Design review of a minibinder against a Caulobacter XRE family regulator

The target was an XRE family transcriptional regulator from Caulobacter.

Target sequence: MSDAPVTTPHPTDLHVGKLIRAYRLAAGISQEALGETLGVSFQQIQKYERGMNRISASKLFEATRLLQIPPGALFEGLEADPGDGFAEHFAQFFATPYATRLASVFTKLDPRQQRALTELAESMAPGQAEPVQN

Starting binder sequence: MTLKEQMLDAVRRKDPEAQFQVGRRYLVENYLAAGESPEVLARNRAIMAEQKELAERGDYDALLAAVEAL

The two are predicted to dock like this:
């Protein structure tokens, strides 16, 4: 286990950290208060906000609950990955009003149910065609 | 739809939770675009507080006007 990070921050971690700070300041919440909620020191919060430390998925989710924002809010504005478009699809999906509820239910379905729901959704979508790969 | 259009839609549907979420996104983006100015932050917090108060008392006509003025 390395205790001395040596590389530049990942662009996604920089983006997420910037949004955590912006939303925290908009809510009037101190770094200390956010740290108390997440079970980390305010110095760790400073590192998260600067993109210097990776934030775990569980702590990221807890931060969104304290900030009263949907989990996808911290990924808004992230540029699309030109390869498979994952970042763009992720941002578009979680910008819709039911994305969080659907995602939480979807992960609790078995694979057969997941396929059936996916096929139903595809049948409801107007003229949907599979994207052409680059 | 722009964020402003989404806020207007939420106010017209009388959905204050959706309006607050989109409104915070709009003002956070404004704050970041302004170079993280403390003056913009303070103004944006005042805007959010006013909009929350209007929504809590159900004054959707005033809330709509406030969002339109953004």

All structures and outcomes described here were predicted by a model, and none was checked by experiment.

1. The first design changed binder Val28 to Ala, Tyr31 to Phe and Leu41 to Asp. On the target, Val28 had touched Ala22 and Tyr23, Tyr31 had touched Ala22, and Leu41 had rested against Leu25. Together the mutations were predicted to impair binding severely, and the starting sequence remained the working design. No reliable bound arrangement emerged. Shrinking one nonpolar contact and charging another probably contributed, though the effects could not be separated.

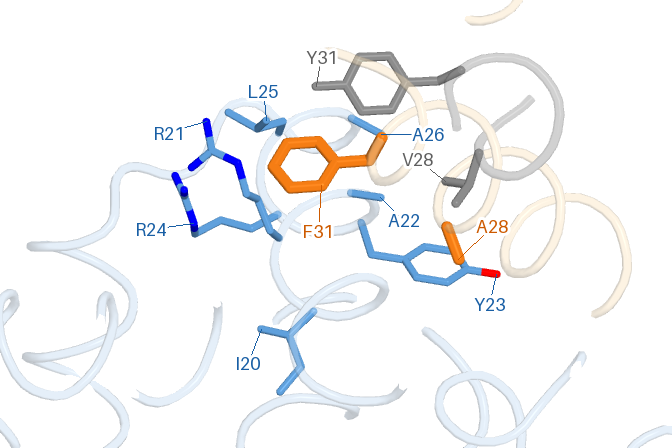
Binder Val28 to Ala and Tyr31 to Phe are overlaid on the earlier pose, with old side chains gray, new ones orange and target residues, including Ala22 and Tyr23, blue. Each close-up shows one of several predicted models, with close polar atoms joined by dashes; the text counts only contacts that most of the models share.

2. Binder Leu41, which lay against target Leu25, was changed to Glu. This was expected to hurt and was dropped. The model could not place the binder with confidence, perhaps because a carboxylate is a poor partner for a leucine side chain.

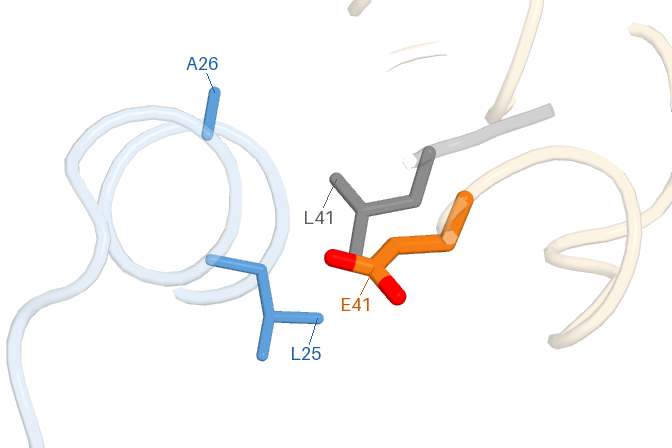
Binder Leu41 to Glu is shown beside target Leu25 and Ala26.

3. This design changed binder Gln21 to Arg, Arg24 to Asp and Tyr31 to Ala. Gln21 had touched target Pro70, Arg24 had hydrogen-bonded to the target backbone at Leu67 and Gln68, and Tyr31 had met target Ala22. By the model, the result was far less likely to bind and was discarded. Its position was uncertain. Aspartate cannot replace arginine as a hydrogen-bond donor, one plausible cause among the three changes.

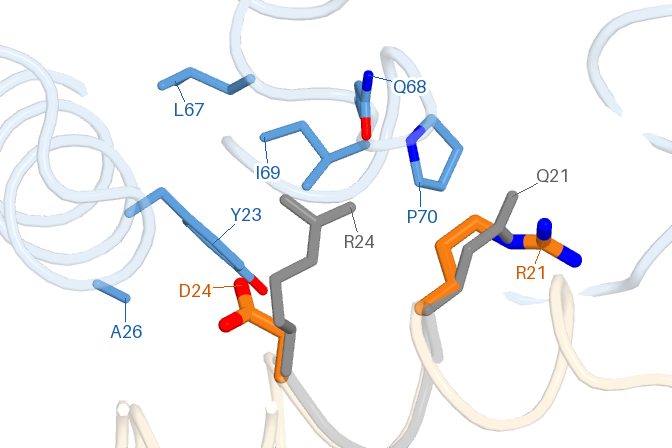
Binder Arg24 to Asp and Gln21 to Arg are overlaid on the earlier pose near target Leu67, Gln68 and Pro70.

4. Binder Leu32, in contact with target Lys18 and Ala22, became Ile. The mutation was predicted to diminish binding sharply and was not kept. No dependable complex was obtained. Since both residues are hydrophobic and equal in size, shape probably mattered: isoleucine branches nearer the backbone and may fit this helical site poorly.

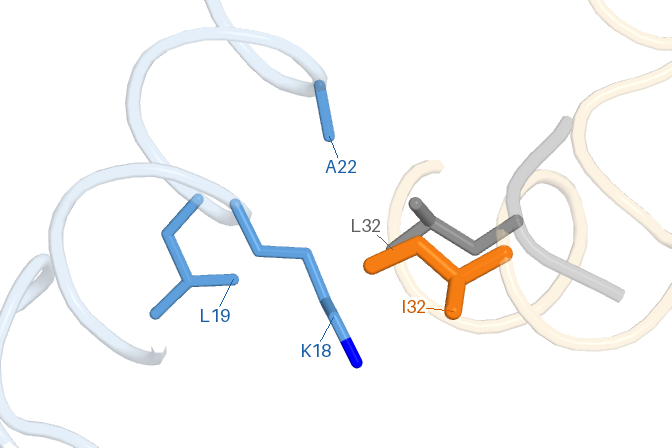
Binder Leu32 to Ile appears with target Lys18, Leu19 and Ala22.

5. Three binder residues without lasting target contacts were changed: Phe20 to His, Glu29 to Lys and Asn30 to Thr. The combination was predicted to improve binding and became the working design. Lys29 only grazed target Glu76. Binder Arg25 shifted its packing from target Glu76 to Tyr23, and binder Arg45 gained a hydrogen bond to the backbone of target Leu25. A positive charge replacing a negative one near Glu76 may have helped, but was never tested alone.

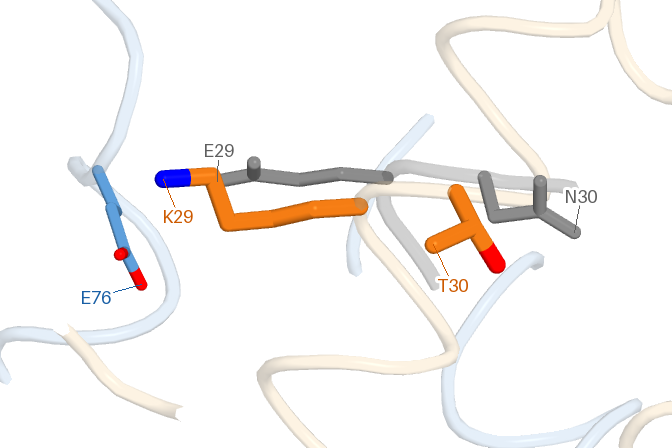
Binder Glu29 to Lys and Asn30 to Thr are shown with target Glu76.

6. Binder Leu3 went to Ala and Tyr31 to Gln. Leu3 had no regular partner, while Tyr31 had lain on target Ala22. The pair was expected to hurt and was set aside. Gln31 still touched Ala22 and hydrogen-bonded to its backbone, and binder Glu36 reached target Arg21 and Leu25. These gains did not explain the decline; losing the aromatic ring or Leu3's support of the fold might have.

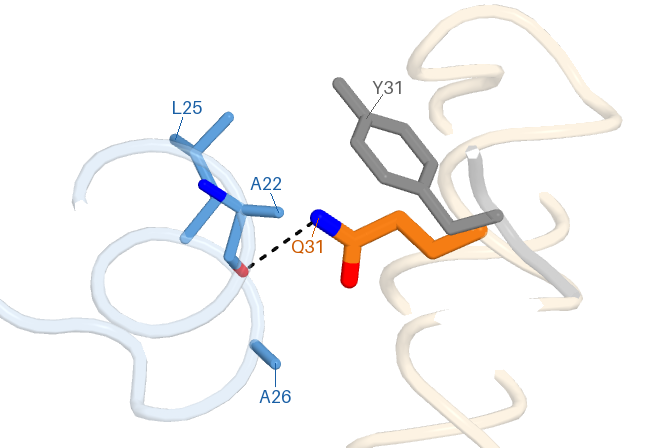
Binder Tyr31 to Gln is drawn near target Ala22, Leu25 and Ala26.

7. Binder Ala18, in the second helix and without a persistent target contact, was changed to Val. This was predicted to boost binding and was carried forward. Val18 brushed target Pro97, binder Arg24 gained packing against target Gln68, and binder Arg45 lost its backbone hydrogen bond to target Leu25. The larger side chain plausibly extended the nonpolar interface toward the proline ring.

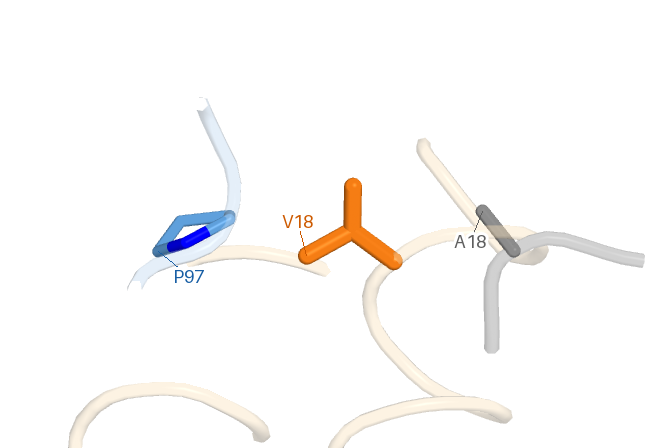
Binder Ala18 to Val appears beside target Pro97.

8. The next design changed binder Leu3 to Tyr and Leu32 to Lys. Only Leu32 had consistently touched the target, at Lys18 and Ala22. Binding was predicted to be greatly impaired, so the working design stood. Tyr3 hydrogen-bonded to target Glu76, while Lys32 met target Leu19 instead of the former partners. Repulsion from target Lys18 and lost nonpolar packing were possible causes, although Tyr3 could also have contributed.

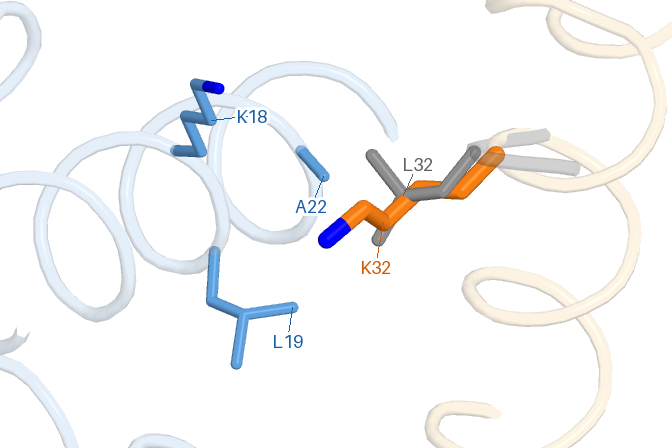
Binder Leu32 to Lys is shown among target Lys18, Leu19 and Ala22.

9. Binder Arg25 went to Tyr, Val28 to Ile and Tyr31 to Glu. On the target, Arg25 had formed a salt bridge with Glu76, hydrogen-bonded to the Ala95 backbone and touched Tyr23, Pro70 and Ala73. Val28 and Tyr31 had shared target Ala22, with Val28 also meeting Tyr23. The model made this design much less likely to bind, and it was dropped. It had no convincing placement. Tyrosine cannot preserve the salt bridge, though either accompanying mutation might also have disturbed the fit.

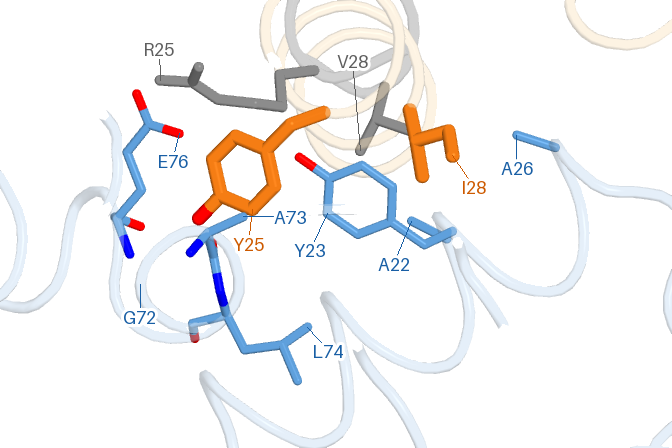
Binder Arg25 to Tyr and Val28 to Ile are overlaid on the earlier pose near target Ala22, Tyr23 and Glu76.

10. Binder Gln19 was changed to Phe and Leu27 to Tyr, both in the second helix and neither in steady contact with the target. The mutations were expected to help, and both joined the working design. Neither new ring engaged the target consistently, so contacts did not explain the gain. An effect on the binder's own fold was possible.

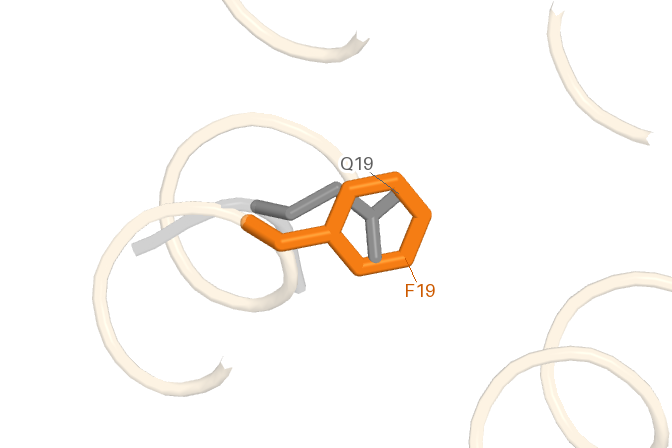
Binder Gln19 to Phe is shown with no target residue near enough to draw.

11. This design changed binder Val22 to Ile, Arg24 to Tyr and Arg25 to Thr. Val22 had touched target Pro97, Arg24 had held target Gln68 and Ile69, and Arg25 had engaged target Tyr23, Glu76 and Ala95. The set was predicted to diminish binding greatly and was rejected. Ile22 lost the proline contact, and binder Met48 left target Ala26. Tyr24 hydrogen-bonded to the target backbone at Tyr23 and Leu67, Thr25 bonded to Tyr23, and binder Lys29 paired with Glu76. These replacements apparently did not make up for the losses.

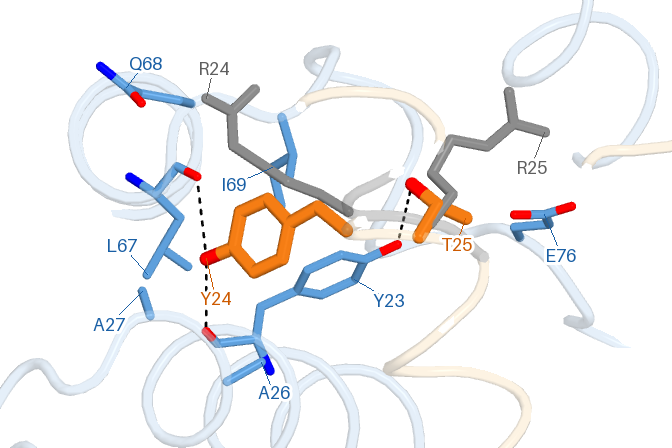
Binder Arg24 to Tyr and Arg25 to Thr appear with target Tyr23, Leu67, Ile69 and Glu76.

12. Binder Gln21, against target Pro70 and Pro97, became His, and binder Arg45, against target Ala26, became Phe. This was expected to hurt badly, and neither mutation was retained. The model found no trustworthy pose. Rigid rings may have fitted poorly where flexible side chains had lain, but either could have been responsible.

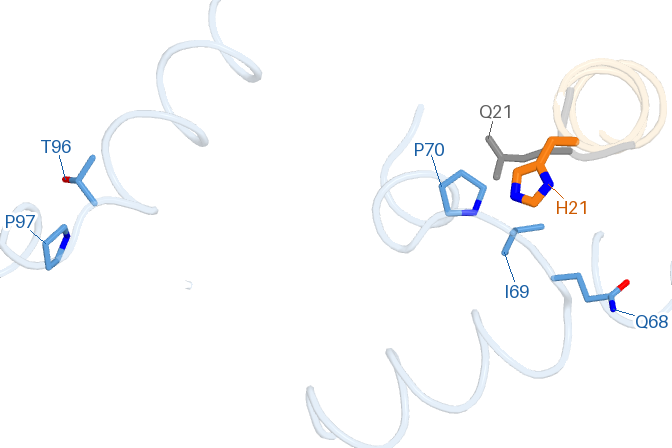
Binder Gln21 to His is drawn with target Gln68, Pro70 and Pro97.

13. Binder Arg24 alone was changed to Met. It had hydrogen-bonded to the backbone and side chain of target Gln68 and touched target Ile69. Predicted binding was essentially unchanged, and the working design kept Arg24. Met24 lay against target Tyr23, Ala26, Ala27 and Ile69. Binder His20 reached Gln68 and binder Lys29 paired with target Glu76, while binder Arg45 left Ala26. Nonpolar packing and these adjustments seemed to offset the lost hydrogen bonds.

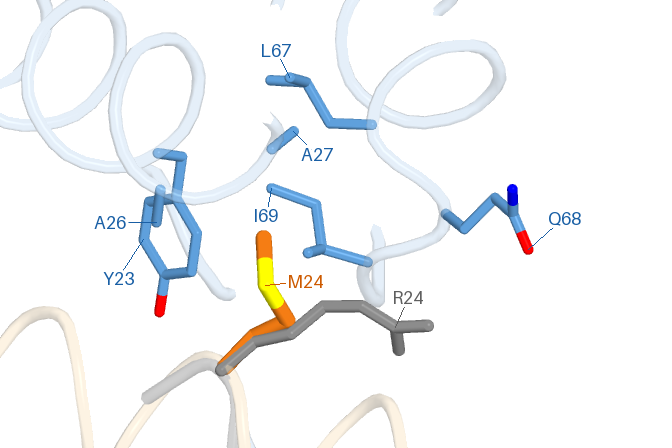
Binder Arg24 to Met is shown with target Tyr23, Ala26, Ala27, Gln68 and Ile69.

14. Binder Arg24 to Met was next combined with Gln51 to Asn. Arg24 had held target Gln68 and Ile69, whereas Gln51 had no stable target partner. The design was about as likely to bind as the working design, by the model, and was not adopted. Met24 packed as before, Asn51 made no lasting contact, and binder His20 hydrogen-bonded to the target backbone at Leu67 and Gln68. Histidine may have taken over part of arginine's role.

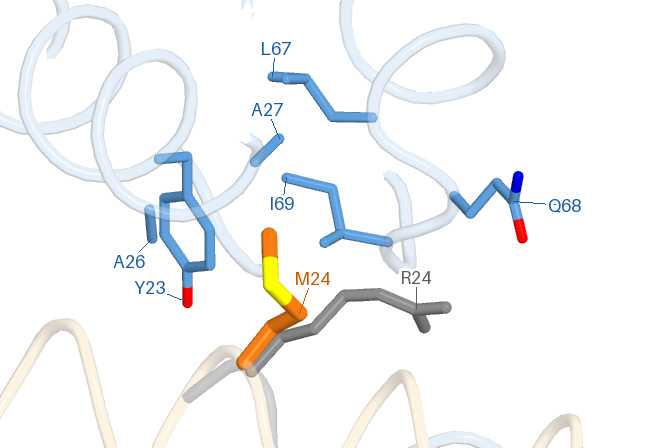
Binder Arg24 to Met appears near target Tyr23, Leu67, Gln68 and Ile69.

15. Binder Arg25 went to Val, Val28 to Phe and Glu36 to Trp. Arg25 had engaged target Tyr23, Glu76 and Ala95, Val28 had touched target Ala22 and Tyr23, and Glu36, in a loop, had formed a salt bridge with target Arg21. The mutations were predicted to impair binding heavily and were abandoned. The complex could not be modelled reliably. Removing both charges and crowding position 28 were plausible, inseparable causes.

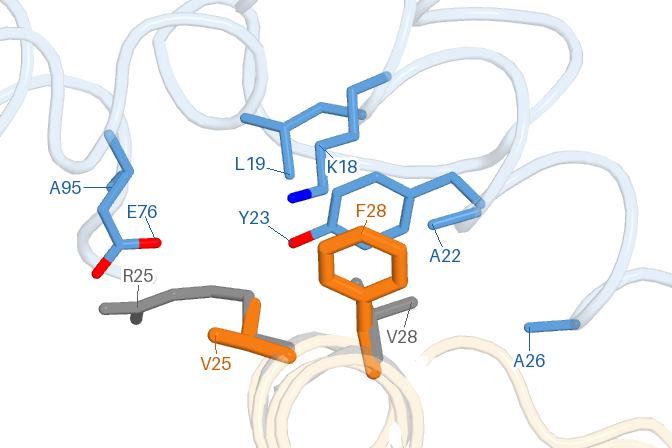
Binder Arg25 to Val and Val28 to Phe are overlaid on the earlier pose near target Ala22, Tyr23, Glu76 and Ala95.

16. This design changed binder Arg25 to Ile, Leu32 to Ile and Met48 to Trp. Their target partners had been Tyr23, Glu76 and Ala95 for Arg25, Lys18 and Ala22 for Leu32, and Ala26 for Met48. The model judged it far less likely to bind, and it was not kept. No credible docking resulted. Ile32 alone had been very unfavorable in design 4, so it may have sufficed here.

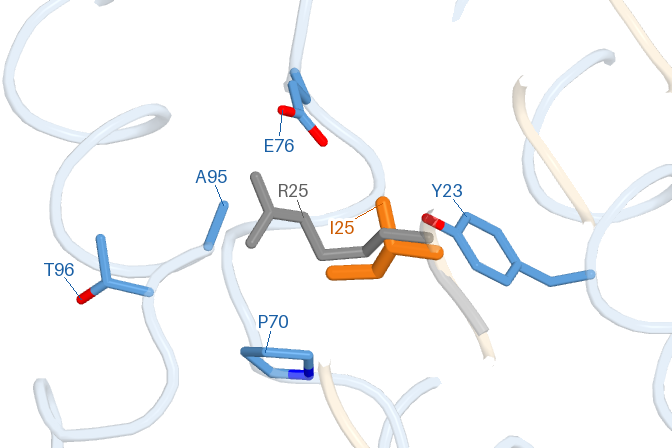
Binder Arg25 to Ile is overlaid on the earlier pose near target Tyr23, Glu76 and Ala95.

Design 10 was the best overall and was predicted to bind far better than the start. It carried Ala18 to Val, Gln19 to Phe, Phe20 to His, Leu27 to Tyr, Glu29 to Lys and Asn30 to Thr.

Final binder sequence: MTLKEQMLDAVRRKDPEVFHQVGRRYYVKTYLAAGESPEVLARNRAIMAEQKELAERGDYDALLAAVEAL

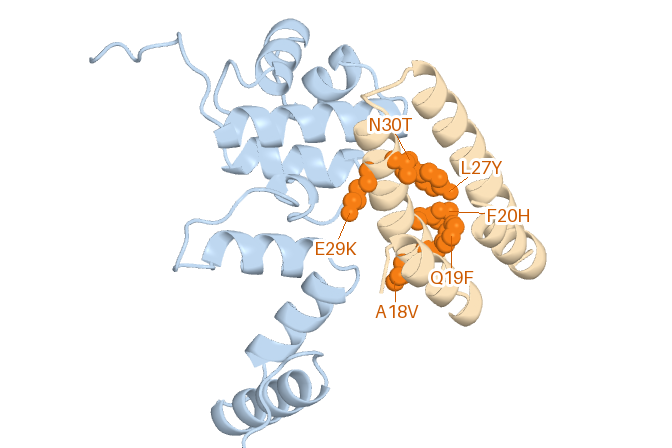
The whole final complex shows the target in pale blue and the binder in pale orange, with side chains changed from the start as orange spheres.

The predictions favored nonpolar packing along the target helix spanning Lys18 to Ala26, supplied by binder Val28, Tyr31, Leu32, Leu41 and Met48, with Arg45 alongside. They also favored binder Val18, Gln21 and Val22 around target Pro97. The preferred polar contacts joined binder Arg25 to target Glu76 and the Ala95 backbone, and binder Tyr31 and Glu36 to target Arg21. Binder position 24 accepted either hydrogen-bonding arginine or nonpolar methionine.

The clearest binder changes to avoid, by the model, were Ile at 32 and Glu at 41, each tested alone. Every design replacing Gln21, Arg25, Val28 or Tyr31 also fared worse, though always with other mutations present, so the predictions more tentatively favored keeping those side chains.